Substitutions in a nanobody against an HPt domain-containing protein

The target is an HPt domain-containing protein from an unclassified member of the Elusimicrobiota.

Target sequence, numbered from its first residue: MPAYKISIDRDLEDLVPAYLENRRKELPEFFALAGAGNFDQLSKAGHKLAGSGGGYGFDRLSELGRRLEELALAEDRQGLEDCLAALKDYLENLEITYS

Starting nanobody sequence, numbered the same way: QVQLQESGGGLVQPGGSLRLSCAASGRASSYLAMGWFRQAPGKGREFVASIAYNEDYTDYTDSVKGRFTISRDNAKNTMYLQMNNLKPEDTATYYCARVKDLALSEAESEYDHWGQGTQVTVSS

In silico complex, binder last:
Amino acid sequence: MPAYKISIDRDLEDLVPAYLENRRKELPEFFALAGAGNFDQLSKAGHKLAGSGGGYGFDRLSELGRRLEELALAEDRQGLEDCLAALKDYLENLEITYS
Amino acid sequence: QVQLQESGGGLVQPGGSLRLSCAASGRASSYLAMGWFRQAPGKGREFVASIAYNEDYTDYTDSVKGRFTISRDNAKNTMYLQMNNLKPEDTATYYCARVKDLALSEAESEYDHWGQGTQVTVSS
Repeated sequence: MPAYKISIDRDLEDLVPAYLENRRKELPEFFALAGAGNFDQLSKAGHKLAGSGGGYGFDRLSELGRRLEELALAEDRQGLEDCLAALKDYLENLEITYS
Repeated sequence: QVQLQESGGGLVQPGGSLRLSCAASGRASSYLAMGWFRQAPGKGREFVASIAYNEDYTDYTDSVKGRFTISRDNAKNTMYLQMNNLKPEDTATYYCARVKDLALSEAESEYDHWGQGTQVTVSS
């Protein structure tokens, strides 16, 4: 599977590993919310994710967060499943360099 | 060593406006989400507003929506709260804060650095 190559400002070196670990720990909760049809909480989760990644290297994460928010508001279960799978793929296949 | 310093508080009549500022220092602080909380005497600290590094992503508590605007100037490492149409119930000490994580949060426990607070008093 192709790796997502990310260049991150060295000033963030101390913060990024924990940030990513937290995002990975949230994945099971997102899948559970989608399966339970808790679209309100999932939309809020998408909003928070959309605000977190952009501008410092994780633009795809912000894009996936925006999509998650929109799909949850639309109650689009298939779209949510596809978006969460894409989010999981992204978070599992990062290659990070600091500059 | 992260430091946060609020300014801009004061006494204002109902319907008036104030603009709070929060100057932040420290490595990486311009990338972190930030927020405003307030505490009235005898009450717990409550969430007011937060803003991500991407300035388009903000959250507000319901009682301030449409009246308060959070913003930031990442080049100056400064966050602002524009407070319009102030009401007596907005009277509180206002604190700026920085999130532990790079993610936006409404939860007080997710903030790890706090300013000293600035007093806002709305009284006729």

Every structure and every binding effect described here is computed; none has been measured.

1. What happens when the starting nanobody, the first parent, takes Y31->I/L32->Y/L102->S, two changes in CDR1 and one in CDR3? The modelled interface improves, and all three substitutions are carried into the new parent. Y31 had a hydrogen bond to target D9 and lay against D9, L12 and Y56; I31 gives up D9 but keeps L12 and Y56 and adds G55. Residue 32 stays on L15 as either leucine or tyrosine. L102 had been set against Y19 and Y56, with a backbone hydrogen bond to Y56, whereas S102 makes only light contacts. Nearby in CDR2, N54 gains a backbone-to-backbone hydrogen bond with G51, which may help offset these losses. The trial cannot say which substitution matters most.

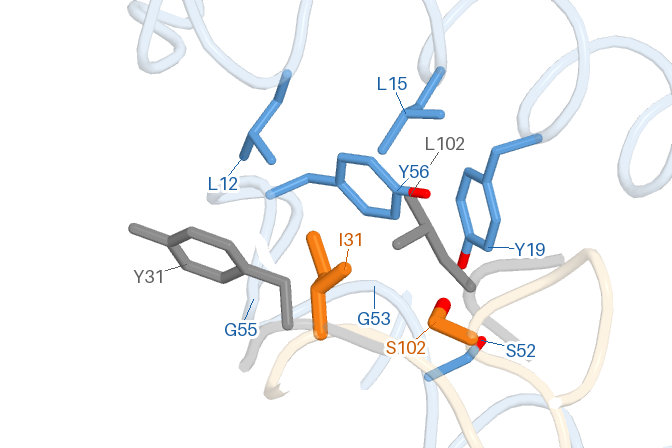
Close-up of Y31->I/L102->S, with the old side chains gray, the new ones orange and the target's residues, including L12, L15, Y19, G55 and Y56, blue. Each close-up shows one of several predicted models, with close polar atoms joined by dashes; only those that persist from model to model count as bonds in the text.

2. What does Y53->R do on its own, placing a long, positively charged side chain in CDR2 where the parent has an aromatic one? It is predicted to weaken binding, so Y53 stays. The tyrosine rests on target G54 and G55; the arginine holds on to G55 only. Its neighbor N54 also loses its contact and backbone hydrogen bond with G51. The likely reason is this loss of contact along the glycine stretch, since arginine's charge finds no acidic partner there in the model.

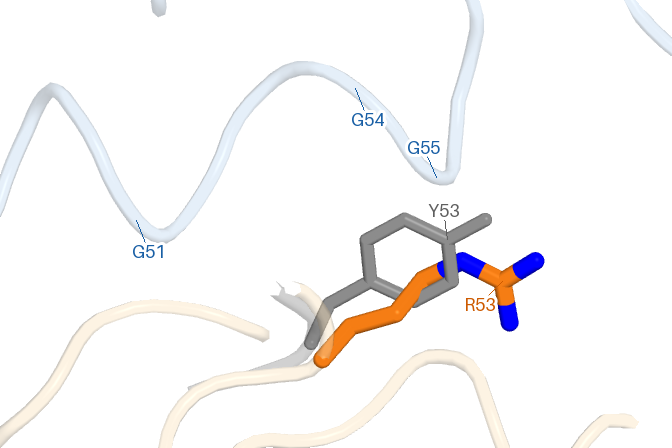
Close-up of Y53->R beside target residues G51, G54 and G55.

3. Can the parent accept N54->S/S102->L/L104->I, one change in CDR2 and two in CDR3? Predicted affinity decreases, and none of the three is kept. L102 recovers the contact with target Y19 and Y56 that the starting design had, and I104 settles on K48, which L104 only grazed. Against that, S54 has no lasting contact with the target, so the backbone hydrogen bond to G51 disappears, and I31, Y53 and Y57 each lose a neighbor. The lost contacts may outweigh the new greasy ones, but the three substitutions came together and cannot be judged separately.

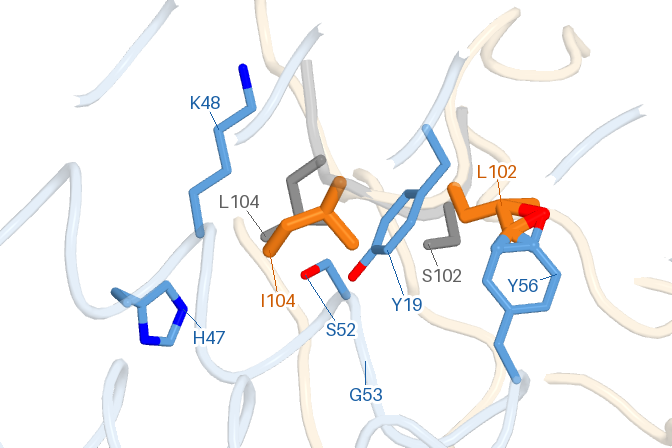
Close-up of S102->L/L104->I near target residues Y19, H47, K48, S52, G53 and Y56.

4. How does the parent respond to Y53->F/D101->K/L104->M, which removes a hydroxyl in CDR2, reverses a charge in CDR3 and swaps one greasy side chain for another? The set is predicted to be very harmful, and the parent is unchanged. In the parent, D101 forms a hydrogen bond with target N22 and a salt bridge with R23. A lysine there would bring positive charge towards the positive R23, which is a plausible cause of the drop. The model does not place the altered nanobody reliably, so its new contacts cannot be read, and the other two substitutions may share the blame.

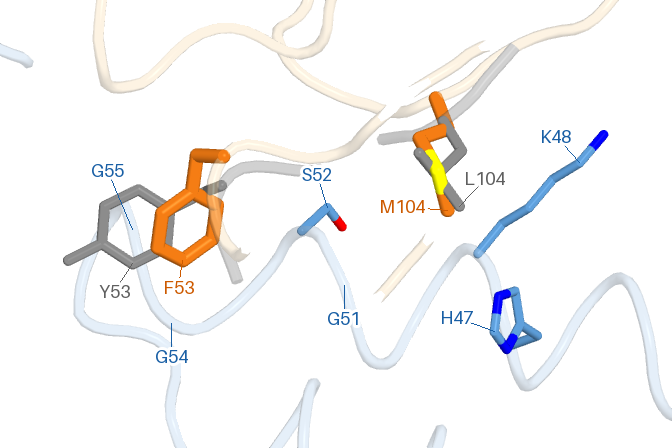
Close-up of Y53->F/L104->M near target residues H47, K48, G51, S52, G54 and G55.

5. And if the substitutions are N54->V/D59->P in CDR2 with D101->F in CDR3? Predicted binding is strongly diminished, and the parent stands. Phenylalanine has no charge with which to answer target R23, so the salt bridge made by D101 cannot form, and this probably contributes. N54 had been bonded through its backbone to G51, while D59 only brushed H47 and K48. Again the complex is not modelled with confidence, and the effects of the three changes cannot be separated.

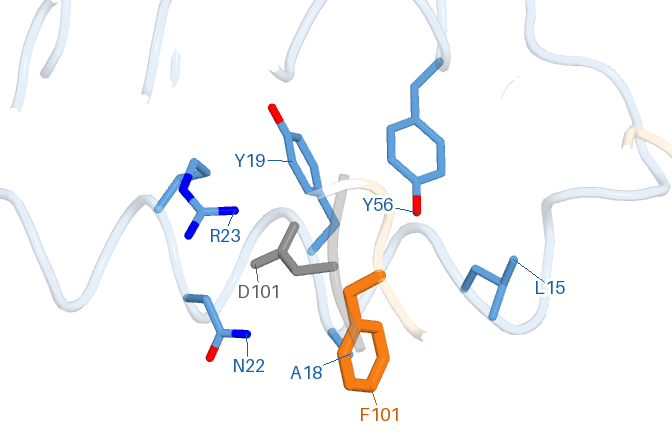
Close-up of D101->F near target residues L15, A18, Y19, N22, R23 and Y56.

6. What follows from A28->T/Y53->R/V99->A, spread over CDR1, CDR2 and CDR3? Predicted affinity increases by a large margin, and all three substitutions pass into the new parent. T28 now lies against target L15, where A28 made only glancing contact. R53 merely grazes G55, and N54 loses G51 once more, so those contacts are evidently not essential. Residue 99 has no steady contact with the target before or after. S102, itself unchanged, gains a hydrogen bond from its side chain to the backbone of S52, which may be part of the benefit. Since Y53->R was predicted to be harmful alone on the earlier parent, the gain must depend on its companions or on the combination.

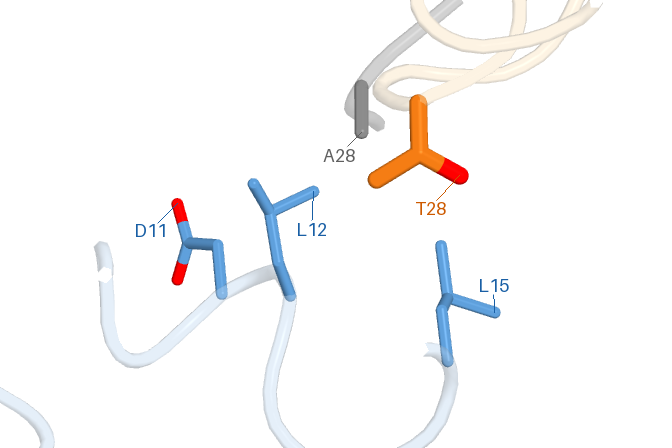
Close-up of A28->T beside target residues D11, L12 and L15.

7. Does the new parent tolerate R27->L/A52->F/D101->T, which removes two charges and adds a bulky ring in CDR2? The modelled interface deteriorates severely, and the parent is retained. R27 has a salt bridge with target D11, and D101 has one with R23; neither leucine nor threonine can replace these charges. A52 is a small residue sitting on G51, where phenylalanine is far larger. Any of these differences could contribute, but the new complex has no dependable placement, and the trial does not single one out.

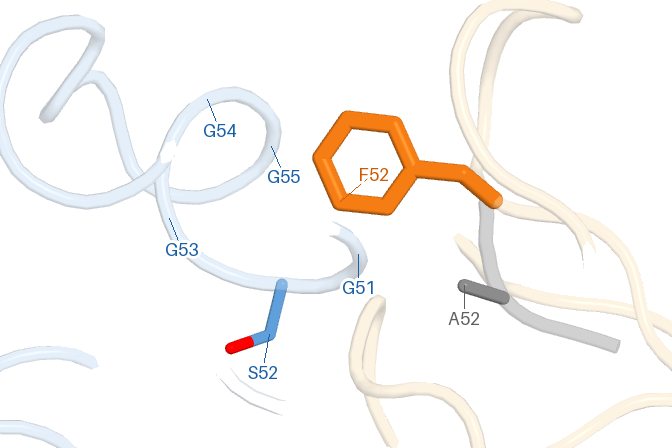
Close-up of A52->F near target residues G51, S52, G53, G54 and G55.

8. What is the effect of Y57->I/T58->S in CDR2 together with S102->F in CDR3? This set is predicted to weaken binding greatly, and it is not adopted. F102 reaches target L15, Y19, S52 and Y56, more neighbors than S102 had, yet the serine's hydrogen bond to the backbone of S52 is gone. I57 keeps G51 and touches H47 but leaves A50. S58 preserves the backbone hydrogen bond to H47, as expected of a bond that does not use the side chain. One plausible reason for the decline is that extra greasy contact does not repay the polar bonds lost, including the one from D59 to H47.

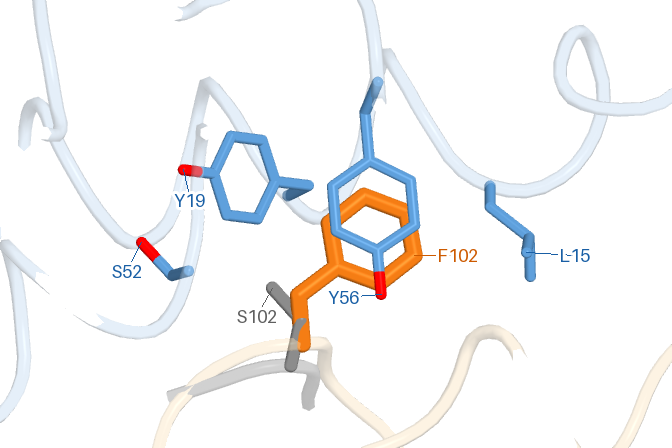
Close-up of S102->F among target residues L15, Y19, S52 and Y56.

9. Could the acidic group in CDR3 be moved along the loop, with D101->T/A103->D/L104->Y? Binding is predicted to be far weaker, and the parent stays in place. D103 does take over the hydrogen bond to target N22 and the salt bridge with R23, while T101 only skims N22. Y104 lies against K48. But the backbone hydrogen bond from T58 to H47 and the one from D59 to H47 both vanish, and T28 leaves L15. Having the right charge near R23 therefore seems insufficient if the rest of the interface shifts, though the new tyrosine may also be at fault.

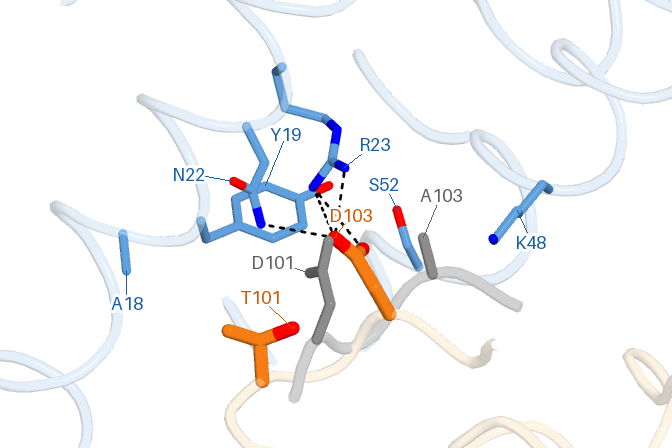
Close-up of D101->T/A103->D near target residues A18, Y19, N22, R23, K48 and S52.

10. What if only the leucine in CDR3 is trimmed, by L104->A? The single substitution is predicted to be strongly harmful, so L104 remains. L104 touches target H47 and K48 lightly; A104 touches only K48, and just as lightly. Some neighbors even gain, with N54 returning to G51 and Y57 reaching H47, while D59 loses its hydrogen bond to H47. The listed contacts explain little of so large a drop. Loss of greasy bulk at this position is a reasonable guess.

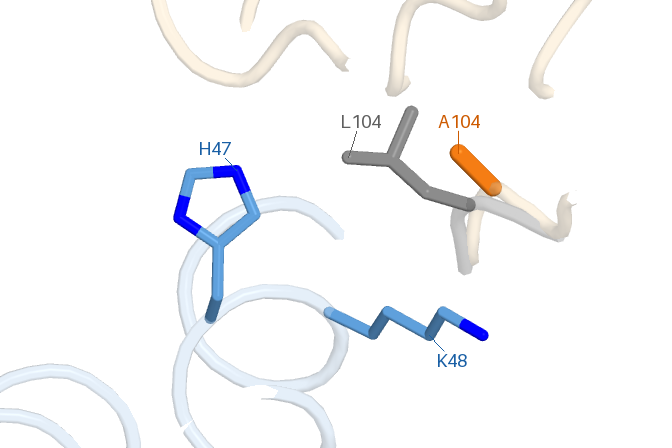
Close-up of L104->A beside target residues H47 and K48.

11. And if the same leucine keeps its size but changes shape, by L104->I? This is predicted to boost binding, and I104 joins the parent. The isoleucine rests firmly on target K48, probably against the greasy part of that long side chain, where leucine only grazed it. Y57 also gains contact with H47, although D59 gives up its hydrogen bond to the same histidine. Because this is a single substitution, the predicted gain belongs to it.

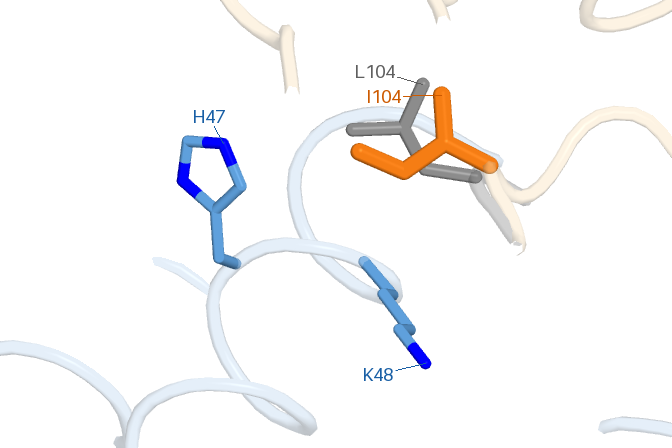
Close-up of L104->I beside target residues H47 and K48.

12. Does it matter which positive side chain sits at position 27 in CDR1, as tested by R27->K? It is predicted to be harmless but brings no gain, and the parent keeps R27. In this parent the arginine only skims target D11, and the lysine has no lasting contact at all. Little was there to lose, which fits the flat result.

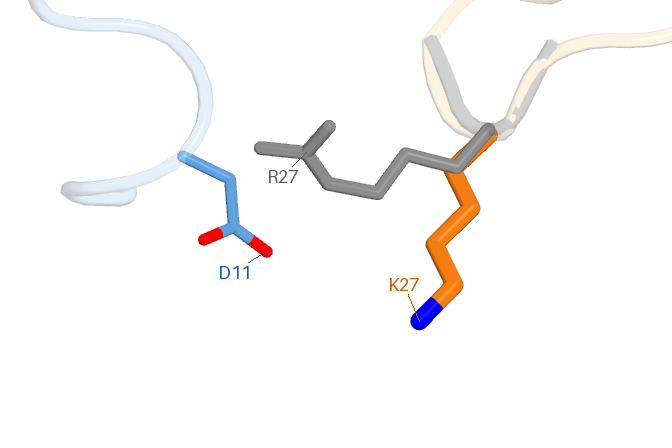
Close-up of R27->K beside target residue D11.

13. How does R27->I/I31->V/I104->Y fare, with two changes in CDR1 and one in CDR3? Predicted affinity decreases sharply, and the parent is kept. V31 still lies on target G55 and Y56, and Y104 meets both H47 and K48. The clearest loss is the backbone hydrogen bond from T58 to H47. The contacts do not account for a fall of this size, and no single substitution can be held responsible.

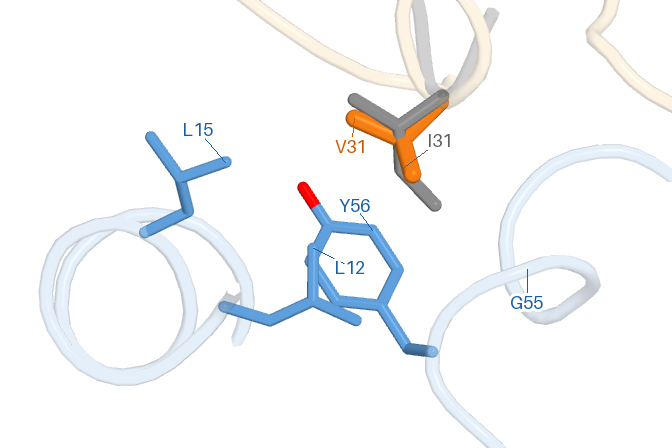
Close-up of I31->V near target residues L12, L15, G55 and Y56.

14. What does CDR2 lose or gain when its central aromatic residue becomes acidic, by Y57->D? The change is predicted to be very harmful, and Y57 is retained. The tyrosine spreads over target H47, A50 and G51. Aspartate is smaller, charged and not aromatic, so it is poorly suited to cover the same surface. The model gives no trustworthy placement for the variant, but the loss can be assigned to this one substitution.

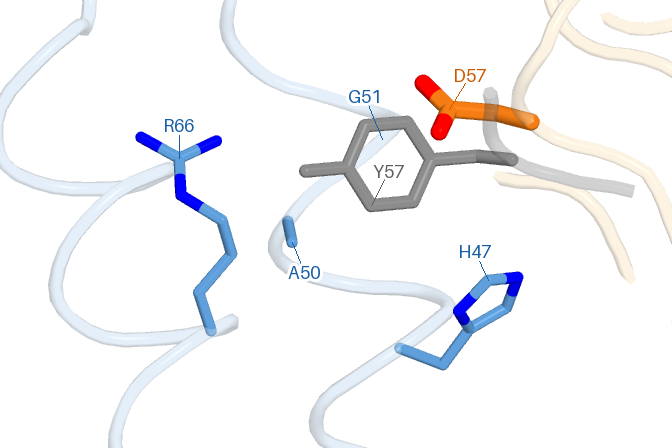
Close-up of Y57->D near target residues H47, A50, G51 and R66.

15. Can a larger polar residue replace the CDR3 serine, by S102->H? Binding is predicted to suffer badly, and S102 stays. The serine lies against target S52 and its side chain bonds to that residue's backbone. Histidine can also form hydrogen bonds, so its greater bulk is the likelier problem. No reliable arrangement of the variant emerges to test that idea.

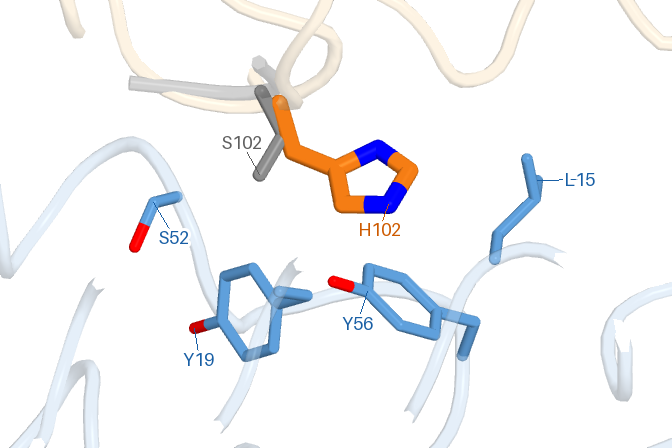
Close-up of S102->H near target residues L15, Y19, S52 and Y56.

16. What if two starting residues return alongside a proline, in I31->Y/A33->P/S102->L? The modelled interface deteriorates markedly, and the parent is unchanged. Y31 exchanges target G55 for L12, and L102 goes back to Y19 and Y56 at the cost of the serine's hydrogen bond to S52. D59 regains its bond to H47, while Y57 loses contact there. A33 and P33 alike lack steady contact with the target, but proline is rigid and may disturb the loop. That remains a guess, because the three changes are not separated.

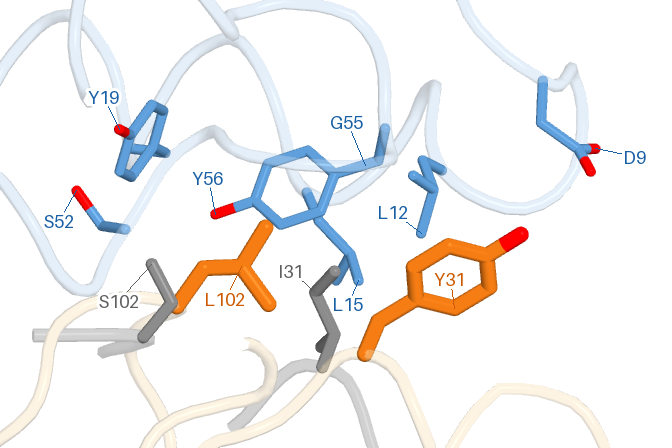
Close-up of I31->Y/S102->L near target residues D9, L12, L15, Y19, S52, G55 and Y56.

17. And how does the parent take T28->L/D56->E/S102->G, one change in each CDR? Predicted binding barely moves, so the parent keeps its place. G102 has no side chain to bond with the backbone of target S52 and touches its surroundings only lightly. Meanwhile L28 settles on L12, and R27 gains a salt bridge with D14. These gains may balance the lost bond. E56, like D56, just brushes H47.

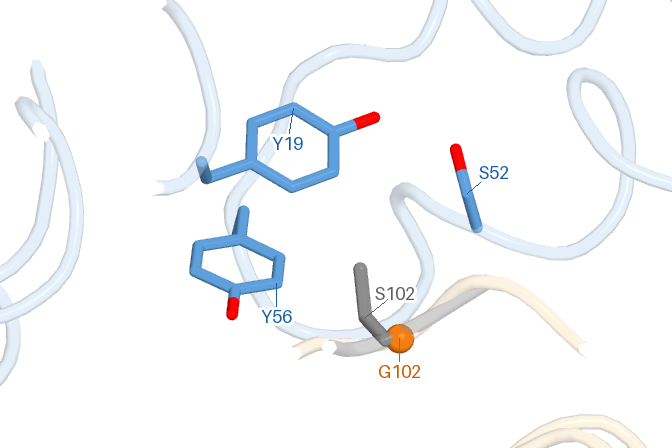
Close-up of S102->G beside target residues Y19, S52 and Y56.

The best design is therefore the parent set in trial 11. It carries Y31->I, L32->Y, L102->S, A28->T, Y53->R, V99->A and L104->I, and its predicted binding is far stronger than that of the starting nanobody.

Final nanobody sequence: QVQLQESGGGLVQPGGSLRLSCAASGRTSSIYAMGWFRQAPGKGREFVASIARNEDYTDYTDSVKGRFTISRDNAKNTMYLQMNNLKPEDTATYYCARAKDSAISEAESEYDHWGQGTQVTVSS

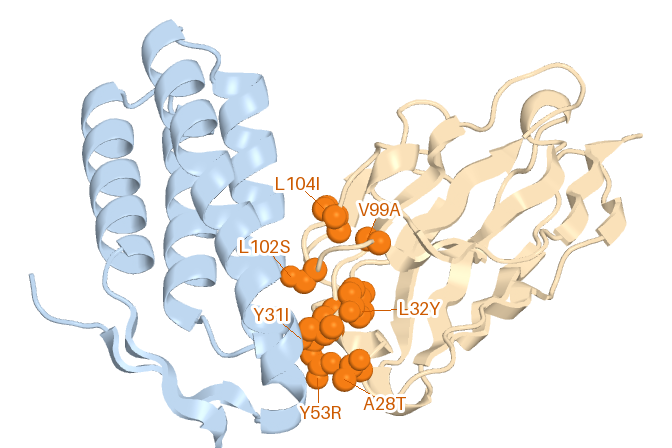
The whole final complex, with the target pale blue, the binder pale orange and the side chains that differ from the start shown as orange spheres.

What does this target want from a binder? The predictions favor a large aromatic residue at position 57, over target H47, A50 and G51; aspartate alone is very harmful there, and isoleucine appears only in a losing set. At position 104 they favor a branched, greasy isoleucine against K48. Leucine is weaker and alanine much weaker, while methionine and tyrosine were tried only in losing combinations.

Position 102 seems to want a small residue near S52. Serine can bond to the backbone there, but glycine was harmless in company, so that bond may not be indispensable. Histidine alone is very harmful, and leucine and phenylalanine fared badly in sets. At position 101, an acidic side chain suits N22 and R23, even with the like charge of E26 close by. Every set that replaced it lost heavily, though it was never tested alone.

The backbone hydrogen bond from T58 to H47 is worth preserving, as is a small residue at position 52 over G51, where phenylalanine was tried only in a losing set. Position 31 accepts isoleucine on G55 and Y56, but its own share of the gain is unproven. Position 27 tolerates lysine in place of arginine. The merit of arginine at position 53 remains unsettled, since it was harmful alone yet part of the largest predicted gain. Above all, the predictions advise against bulk beside S52, lost charge opposite R23, and a shrunken side chain over K48.